The target is an archaeal protein containing a HotDog domain of the acyl-CoA thioesterase (ACOT) type, and the sequence used may represent only one domain of it.

Target sequence: MEPYSKEPVTLIEHIFPGDTNDHDTLFGGKLLSIMDKAGGISCSKFAHREFVTISIDTLKFISPARQGDLLEVTGKVVYTSTHTACSKVTALAVNKATWEKKKICEGYFFFVAIDSMMRPIPIPQFVVENDEEQIEWDKAKQIRTHMLNHKTD

The starting design is a 63-residue minibinder: RSSSFFDFEALKEALELSRARGISQEVFAEALREFLLDDFSEEEAEREIEVFKRFWKVLSKEQ

Here is the predicted structure of the unmutated complex.
């Protein structure tokens, strides 16, 4: 079964004063929640299924976002297995005065599809069609493999 | 420091997000089992599920 769409999903949000004060941390808070949403929606657009977030890996906080910026978050499915999809999620801060964009965070989010009875269900598989897709597919696969072998090392 | 799937911080973030969306421990555990079975035996996957159940209990007390 072929996927319904490989198109990325982009969410745009304001960064309000209550979102950024002394609580802007690496792993908790508004940014991660928005990234998870973009990733999950990209998986739903790809497979027309509901998804549960299982893992967030290779999360890199590159630079801070400032109050007043727009947050532009894009999720794109890059890898699948039988029940699992990986979305590469990238967050940009957009300066409203200049419209310059700066990457602030990026990570690989792994999701499992569920049906209306909350049971895992198979999804359409990602078919690699070019070198760029192969590179990202291999990277997501390597990330998954590393996760599963981390404990033995 | 590591952020692998079985790294406490990586697992904690996924659990927090799922709990915030109303996903029960049971649903998360079933999904995690299927995620693991691609590469683990059933015995290995069940061991990881037991570890997950302990982490879920701890996170529930923190809230």
């Amino acid at each position: 079964m072929e996927p319904y769409s490989k198109e990325p999903v982009t969410l745009i949000e304001h960064i309000f004063p209550g979102d950024t004060n002394d609580h802007d941390t690496l792993f908790g808070g508004k940014l991660l929640s928005i990234m998870d949403k973009a990733g999950g929606i990209s998986c739903s657009k790809f497979a027309h299924r509901e998804f549960v977030t299982i893992s967030i890996d290779t999360l890199k906080f590159i630079s801070p976002a400032r109050q007043g910026d727009l947050l532009e978050v894009t999720g794109k499915v890059v890898y699948t297995s039988t029940h699992t999809a990986c979305s590469k999620v990238t967050a940009l801060a957009v300066n409203k005065a200049t419209w310059e964009k700066k990457k602030i965070c990026e990570g690989y989010f792994f999701f499992v599809a569920i049906d209306s009875m909350m049971r895992p269900i198979p999804i359409p598989q990602f078919v690699v069609e070019n070198d760029e897709e192969q590179i990202e597919w291999d990277k997501a696969k390597q990330i998954r493999t590393h996760m599963l072998n981390h404990k033995t090392d | 420091r590591s952020s692998s799937f079985f790294d406490f911080e990586a697992l904690k973030e996924a659990l927090e997000l799922s709990r915030a969306r109303g996903i029960s421990q049971e649903v998360f555990a079933e999904a995690l089992r299927e995620f693991l079975l691609d590469d683990f035996s059933e015995e290995e996957a069940e061991r990881e599920i037991e570890v997950f159940k302990r982490f879920w209990k701890v996170l529930s007390k923190e809230q």

The site centers on target strand residues V52 to D57, with F110 and V112 alongside. Around them lie a helix bearing L32, S33 and D36, the S81 to T84 segment, a loop with M118 and P120, and a helix bearing R144, M147 and L148. The binder meets this surface with its N-terminal loop and first two helices. Every structure and outcome described here is computed, and none rests on a binding measurement. Each round modifies the parent sequence, the best design up to that point, and is compared with it. Replacements always refer to the binder.

Round 1 introduces A14E, and the modelled interface deteriorates severely. Binder A14, in the first helix, rests against target T53 and I54, whereas the glutamate variant cannot be placed on the target with confidence. A long, charged side chain probably has neither room nor a compensating partner so close to the strand. The replacement is discarded.

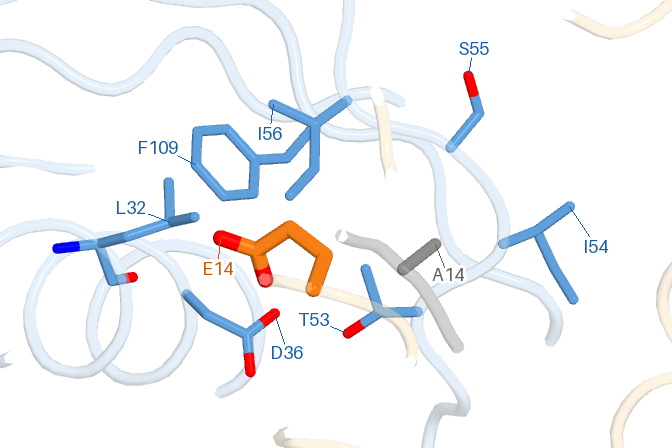
A14E is overlaid on the parent's pose near target T53, I54, S55 and I56, with the old side chain in gray, the new one in orange and target residues in blue. Dashes in these pictures mark polar contacts in a single prediction; the text follows the consensus of the predictions, so the two can differ.

In round 2, D39S is computed to be essentially neutral. Binder D39, in the second helix, forms a salt bridge with target R144 and touches L148. Serine trades these for a hydrogen bond to R144, while binder A10 gains a backbone hydrogen bond with target I56. A negative charge appears dispensable at this position, but with no advantage the parent sequence stays.

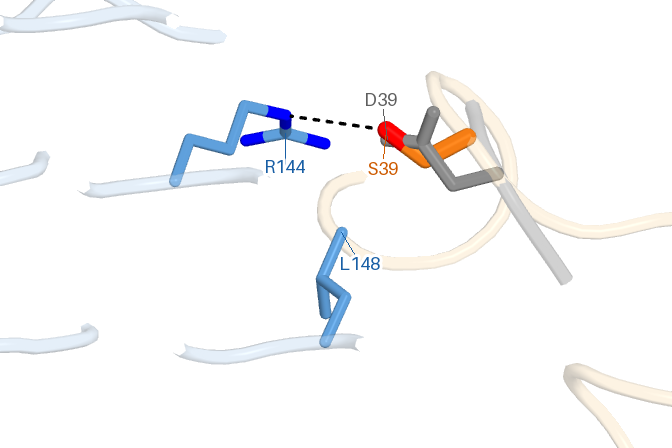
D39S is shown with target R144 and L148.

D38E, in round 3, is predicted to stabilize the complex. Binder D38, also in the second helix, already hydrogen-bonds to target S81 and forms a salt bridge with R144. Glutamate keeps both and adds hydrogen bonds to target T84 and to the side chain and backbone of H83. The extra methylene plausibly lets the carboxylate reach further into this polar patch, although the added bonds do not persist in every later model. D38E enters the parent sequence.

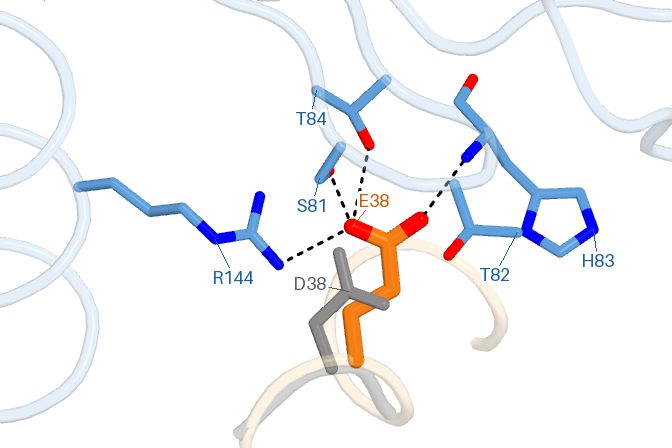
D38E is shown with target S81, T82, H83, T84 and R144.

Round 4 tests E42P, which the calculation neither favors nor disfavors. The position lies in the binder's third helix, and neither residue makes a lasting contact with the target. Proline may be tolerated because it falls near the start of the helix. It is not retained.

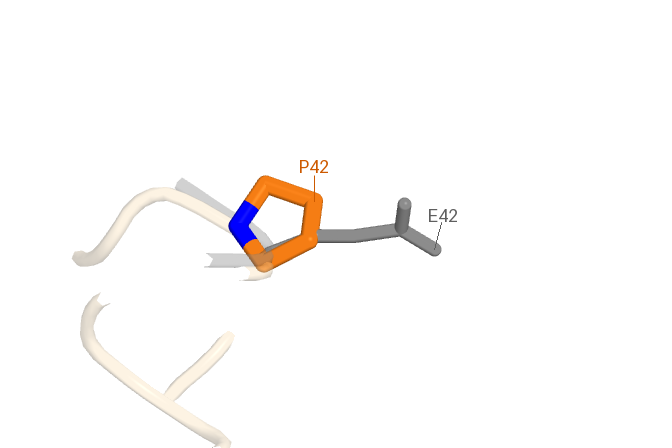
E42P is shown, with no target residue near enough to draw.

With A14G+F52M in round 5, the modelled interface improves. Glycine only grazes target T53, I54 and S55, and binder position 52, in the third helix, stays clear of the target with either side chain. Elsewhere, binder A10 gains a backbone hydrogen bond with target I56, and binder D7 settles against target M147, though near the like-charged D57. Binder E13 loses contact with target L32, as does binder L17 with target S33. Removing the methyl group may let the first helix sit differently along the strand, consistent with the intolerance of glutamate there, but neither replacement is tested alone and the gain belongs to the pair. Both are carried forward.

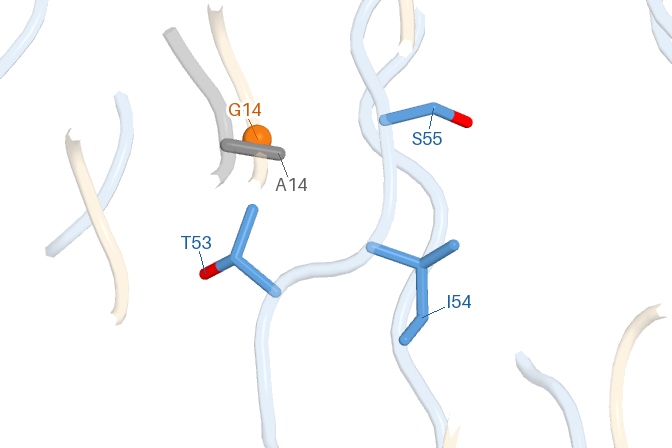
A14G is shown with target T53, I54 and S55.

F6V leaves the score about level in round 6. Binder F6, in the N-terminal loop, lies against target M147 and L148, while valine only brushes these residues and H150. A new contact between binder L11 and target I54 may offset the loss. The aromatic ring seems inessential, but the parent sequence is unchanged.

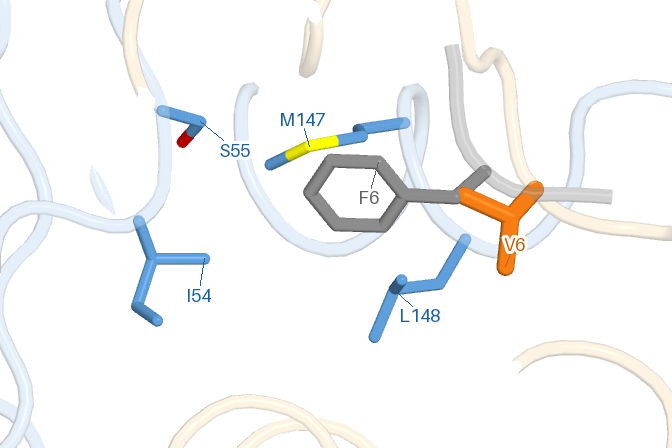
F6V is shown with target I54, S55, M147 and L148.

In round 7, E13K is favored by the calculation. Binder E13, in the first helix, contacts target I56, and lysine extends this contact to target L59. Its long aliphatic stem suits these hydrophobic neighbors. The charge reversal may also help near the acidic target residues D36 and D57, although no salt bridge is seen. E13K is adopted.

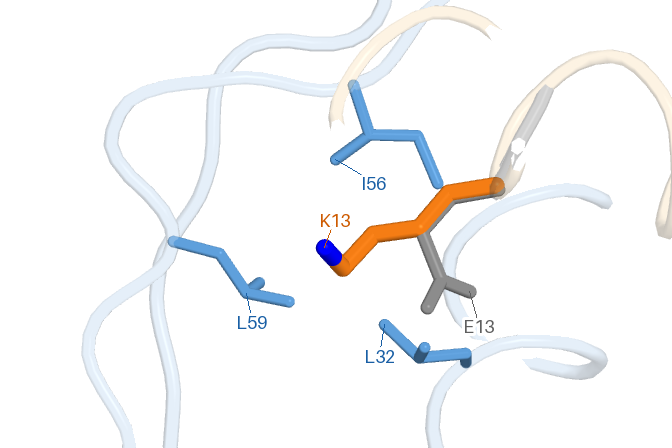
E13K is shown with target L32, I56 and L59.

Round 8 brings D7T, which is predicted to destabilize the complex. Binder D7, in the N-terminal loop, shares a backbone hydrogen bond with target M147 and rests on M147 and H150. Threonine removes the close approach of like charges with target D57, hydrogen-bonds to the backbone of M147 and L148, and lies against L148. However, the earlier loop contacts are lost, along with that between binder K13 and target L59. The original seating of the loop apparently outweighs the relief of repulsion, and D7 is kept.

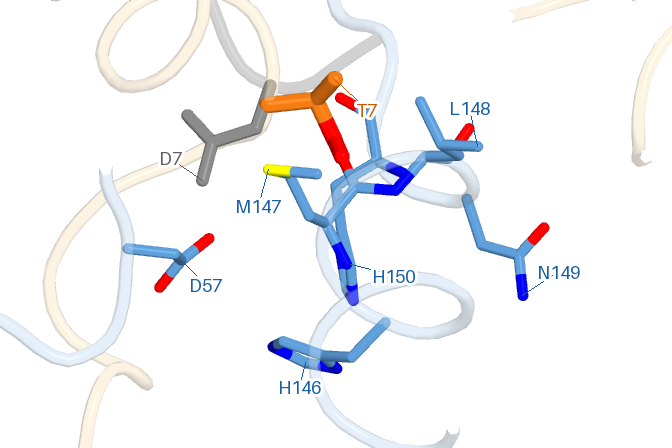
D7T is shown with target D57 and H146 to H150.

V58E, in round 9, has no appreciable computed effect. This position in the binder's third helix is away from the interface before and after. Binder E38 picks up a hydrogen bond to the backbone of target T82 without evident benefit, and the replacement is dropped.

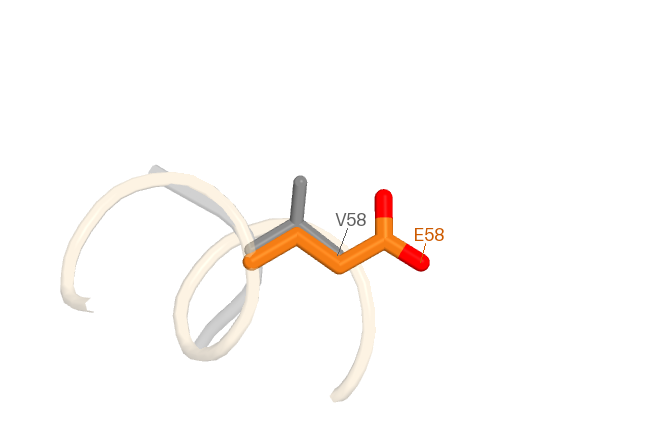
V58E is shown without target residues, as none lies close by.

For E34A in round 10, the modelled interface is about as good as the parent's. Binder E34, in the second helix, hydrogen-bonds to target H83 and lies against H83 and P120. Alanine still touches both, and binder E38 again reaches the backbone of target T82. The lost hydrogen bond thus seems either minor or easily compensated. E34 remains.

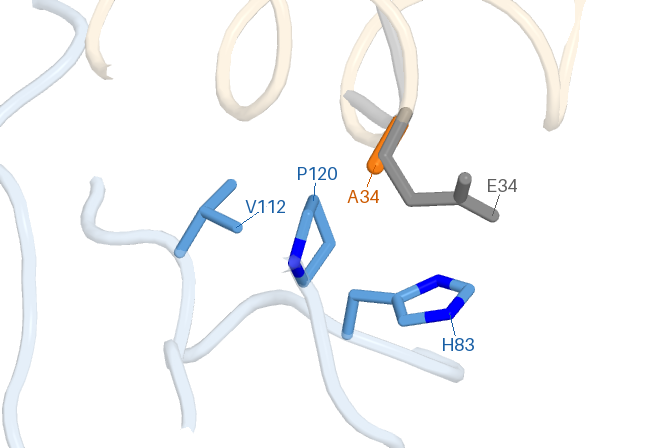
E34A is shown with target H83, V112 and P120.

Round 11 introduces F28L, which is computed to be strongly unfavorable. Binder F28, in the second helix, covers target V52 and I54, whereas leucine scarcely reaches T53. Two neighboring contacts also disappear, binder A31 with target V52 and binder L32 with target I54, and a new one between binder F35 and target L148 does not make up for them. The ring probably holds together a hydrophobic cluster that a smaller side chain cannot fill. F28 is retained.

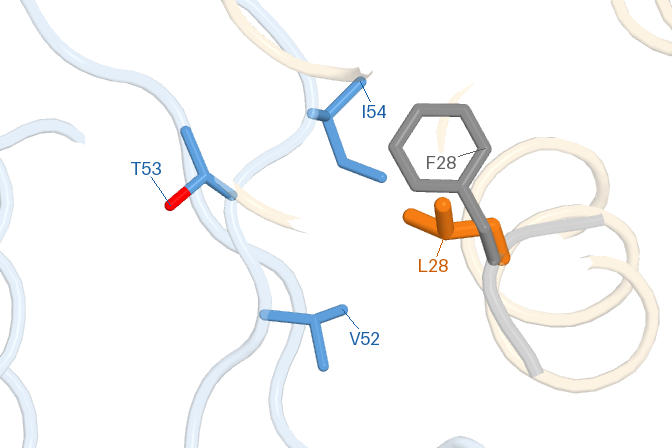
F28L is shown with target V52, T53 and I54.

In round 12, A20K+E30D ties with the parent sequence by the score. Binder position 20, in the first helix, makes no persistent target contact, and position 30, in the second, touches target P120 with either acid. Peripheral contacts shift in both directions: binder F35 gains target L148, for example, while binder R21 loses its hydrogen bond to the backbone of target S33. Neither replacement is kept.

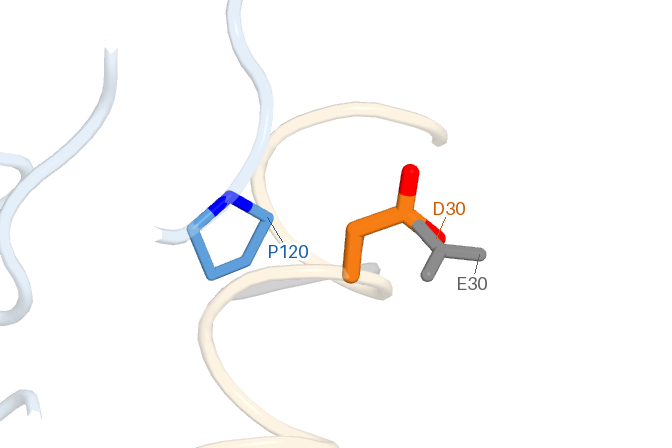
E30D is shown with target P120.

Q25K, in round 13, is likewise predicted to leave the stability of the complex unchanged. Neither side chain engages the target from this position in the second helix. Target L148 exchanges binder D39 for F35, and binder E38 packs less against target R144. These shifts also occur in round 12 and may be ordinary variation between models. The parent sequence stands.

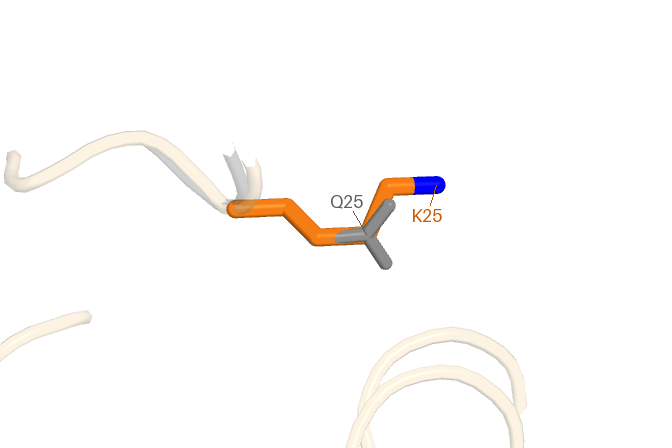
Q25K is shown, with no target residue in range.

Round 14 tests L17F, and the variant is inferior by the score. Binder L17, in the first helix, touches target D36 and I56, and phenylalanine adds target L32 and S33. The wider contact does not explain the loss, though a rigid ring may crowd the target helix or shield D36 from water. The replacement is rejected.

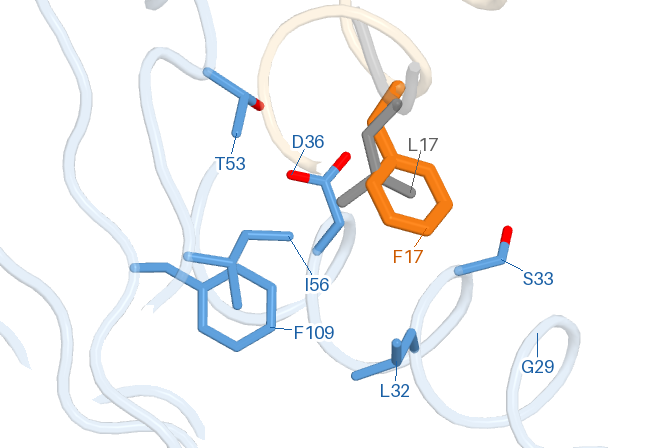
L17F is shown with target L32, S33, D36, T53, I56 and F109.

L11A+I23Y, in round 15, is disfavored by the calculation. Binder position 11, in the first helix, only skims target I54 and S55 as either leucine or alanine. In the following loop, tyrosine keeps the contact of I23 with target V52 and adds M118. The contacts offer no clear cause, and the loss cannot be assigned to one replacement. Both are discarded.

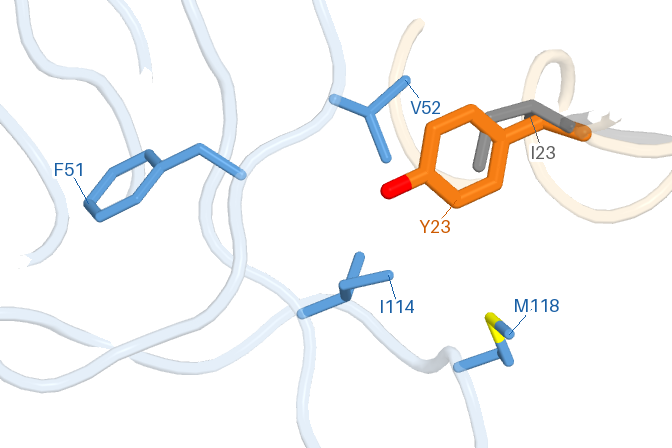
I23Y is shown with target F51, V52, I114 and M118.

In round 16, L17A makes little difference to the modelled interface. Alanine stays against target D36 and exchanges I56 for T53, while binder A10 gains a contact with target D57 amid other peripheral shifts. Taken with L17F, this suggests that position 17 tolerates less bulk more readily than more. Leucine is kept.

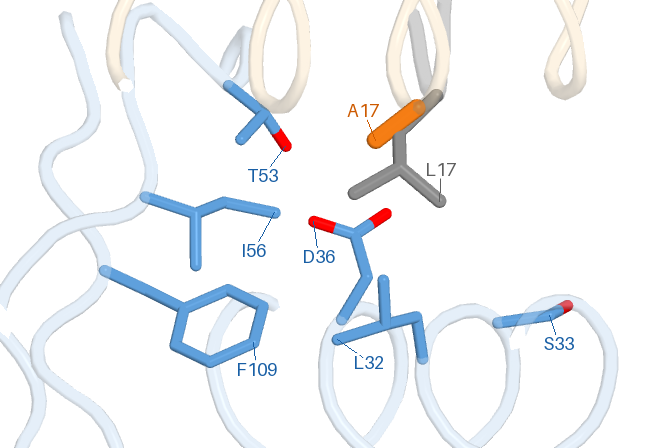
L17A is shown with target L32, S33, D36, T53, I56 and F109.

With E38A in round 17, the modelled interface deteriorates. Binder E38 hydrogen-bonds to target S81 and pairs with R144, whereas alanine loses both interactions and hardly touches the arginine. Together with round 3, this supports the inference that the position needs a carboxylate and benefits from the reach of glutamate. E38 stays.

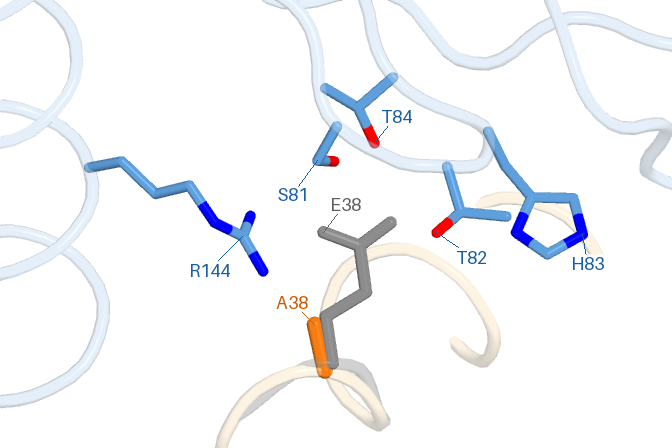
E38A is shown with target S81, T82, H83, T84 and R144.

Round 18 introduces L11N, which is computed to be unfavorable. Asparagine replaces the faint contacts of leucine with a hydrogen bond to target S55, but the binder's N-terminal loop rearranges. Binder F5 loses its backbone hydrogen bond with target H150, and binder F6 leaves target M147 and L148, although binder F5, F8 and K13 find new contacts. Leucine may support the binder's own packing, which could also contribute to the result of round 15. The replacement is not adopted.

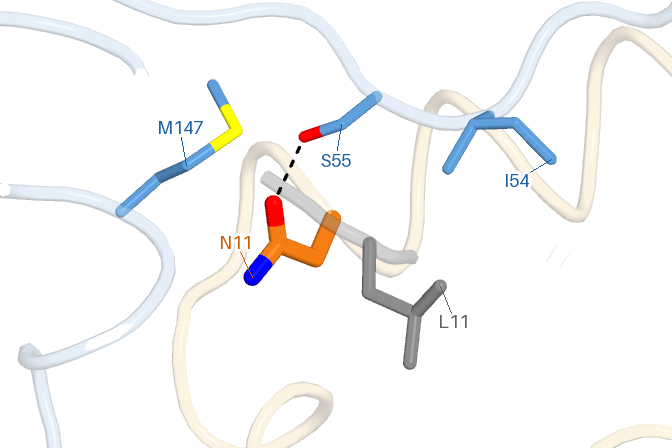
L11N is shown with target I54, S55 and M147.

The best design overall is the parent sequence established in round 7, carrying E13K+A14G+D38E+F52M. It is far superior to the starting design by the score, and its interface is predicted with confidence.

Final sequence: RSSSFFDFEALKKGLELSRARGISQEVFAEALREFLLEDFSEEEAEREIEVMKRFWKVLSKEQ

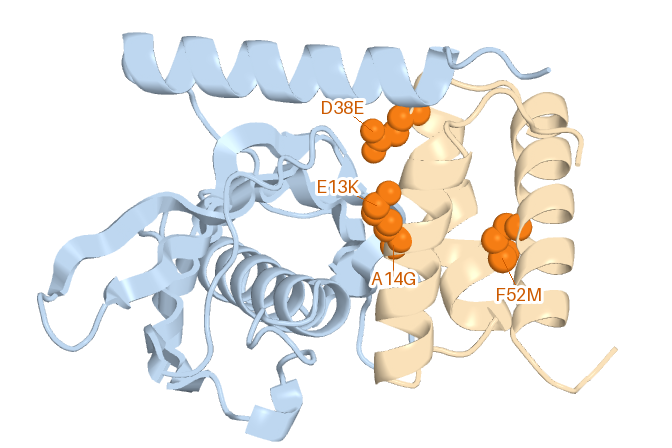
The whole final complex is shown with the target in pale blue, the binder in pale orange and the side chains that differ from the start as orange spheres.

Against this target, the predictions favor a hydrophobic cluster over target V52, I54, F110 and V112, supplied by binder F28, A31, L32 and F35. Of these only F28 is tested, and leucine is a very poor substitute. The predictions also favor a very small residue at binder position 14 beside the target strand, glutamate at 38 between target S81 and R144, and lysine at 13 against target I56 and L59. Binder D7 and L11 are best preserved, apparently because they help seat the N-terminal loop along target M147 to H150. Binder positions 6, 34 and 39 accept the smaller residues tried, and the single replacements at 25, 42 and 58, away from the interface, are neutral. The calculations argue against glutamate at binder position 14, a bulky ring at 17, truncation at 38, and new hydrogen bonds that come at the expense of the loop's existing contacts.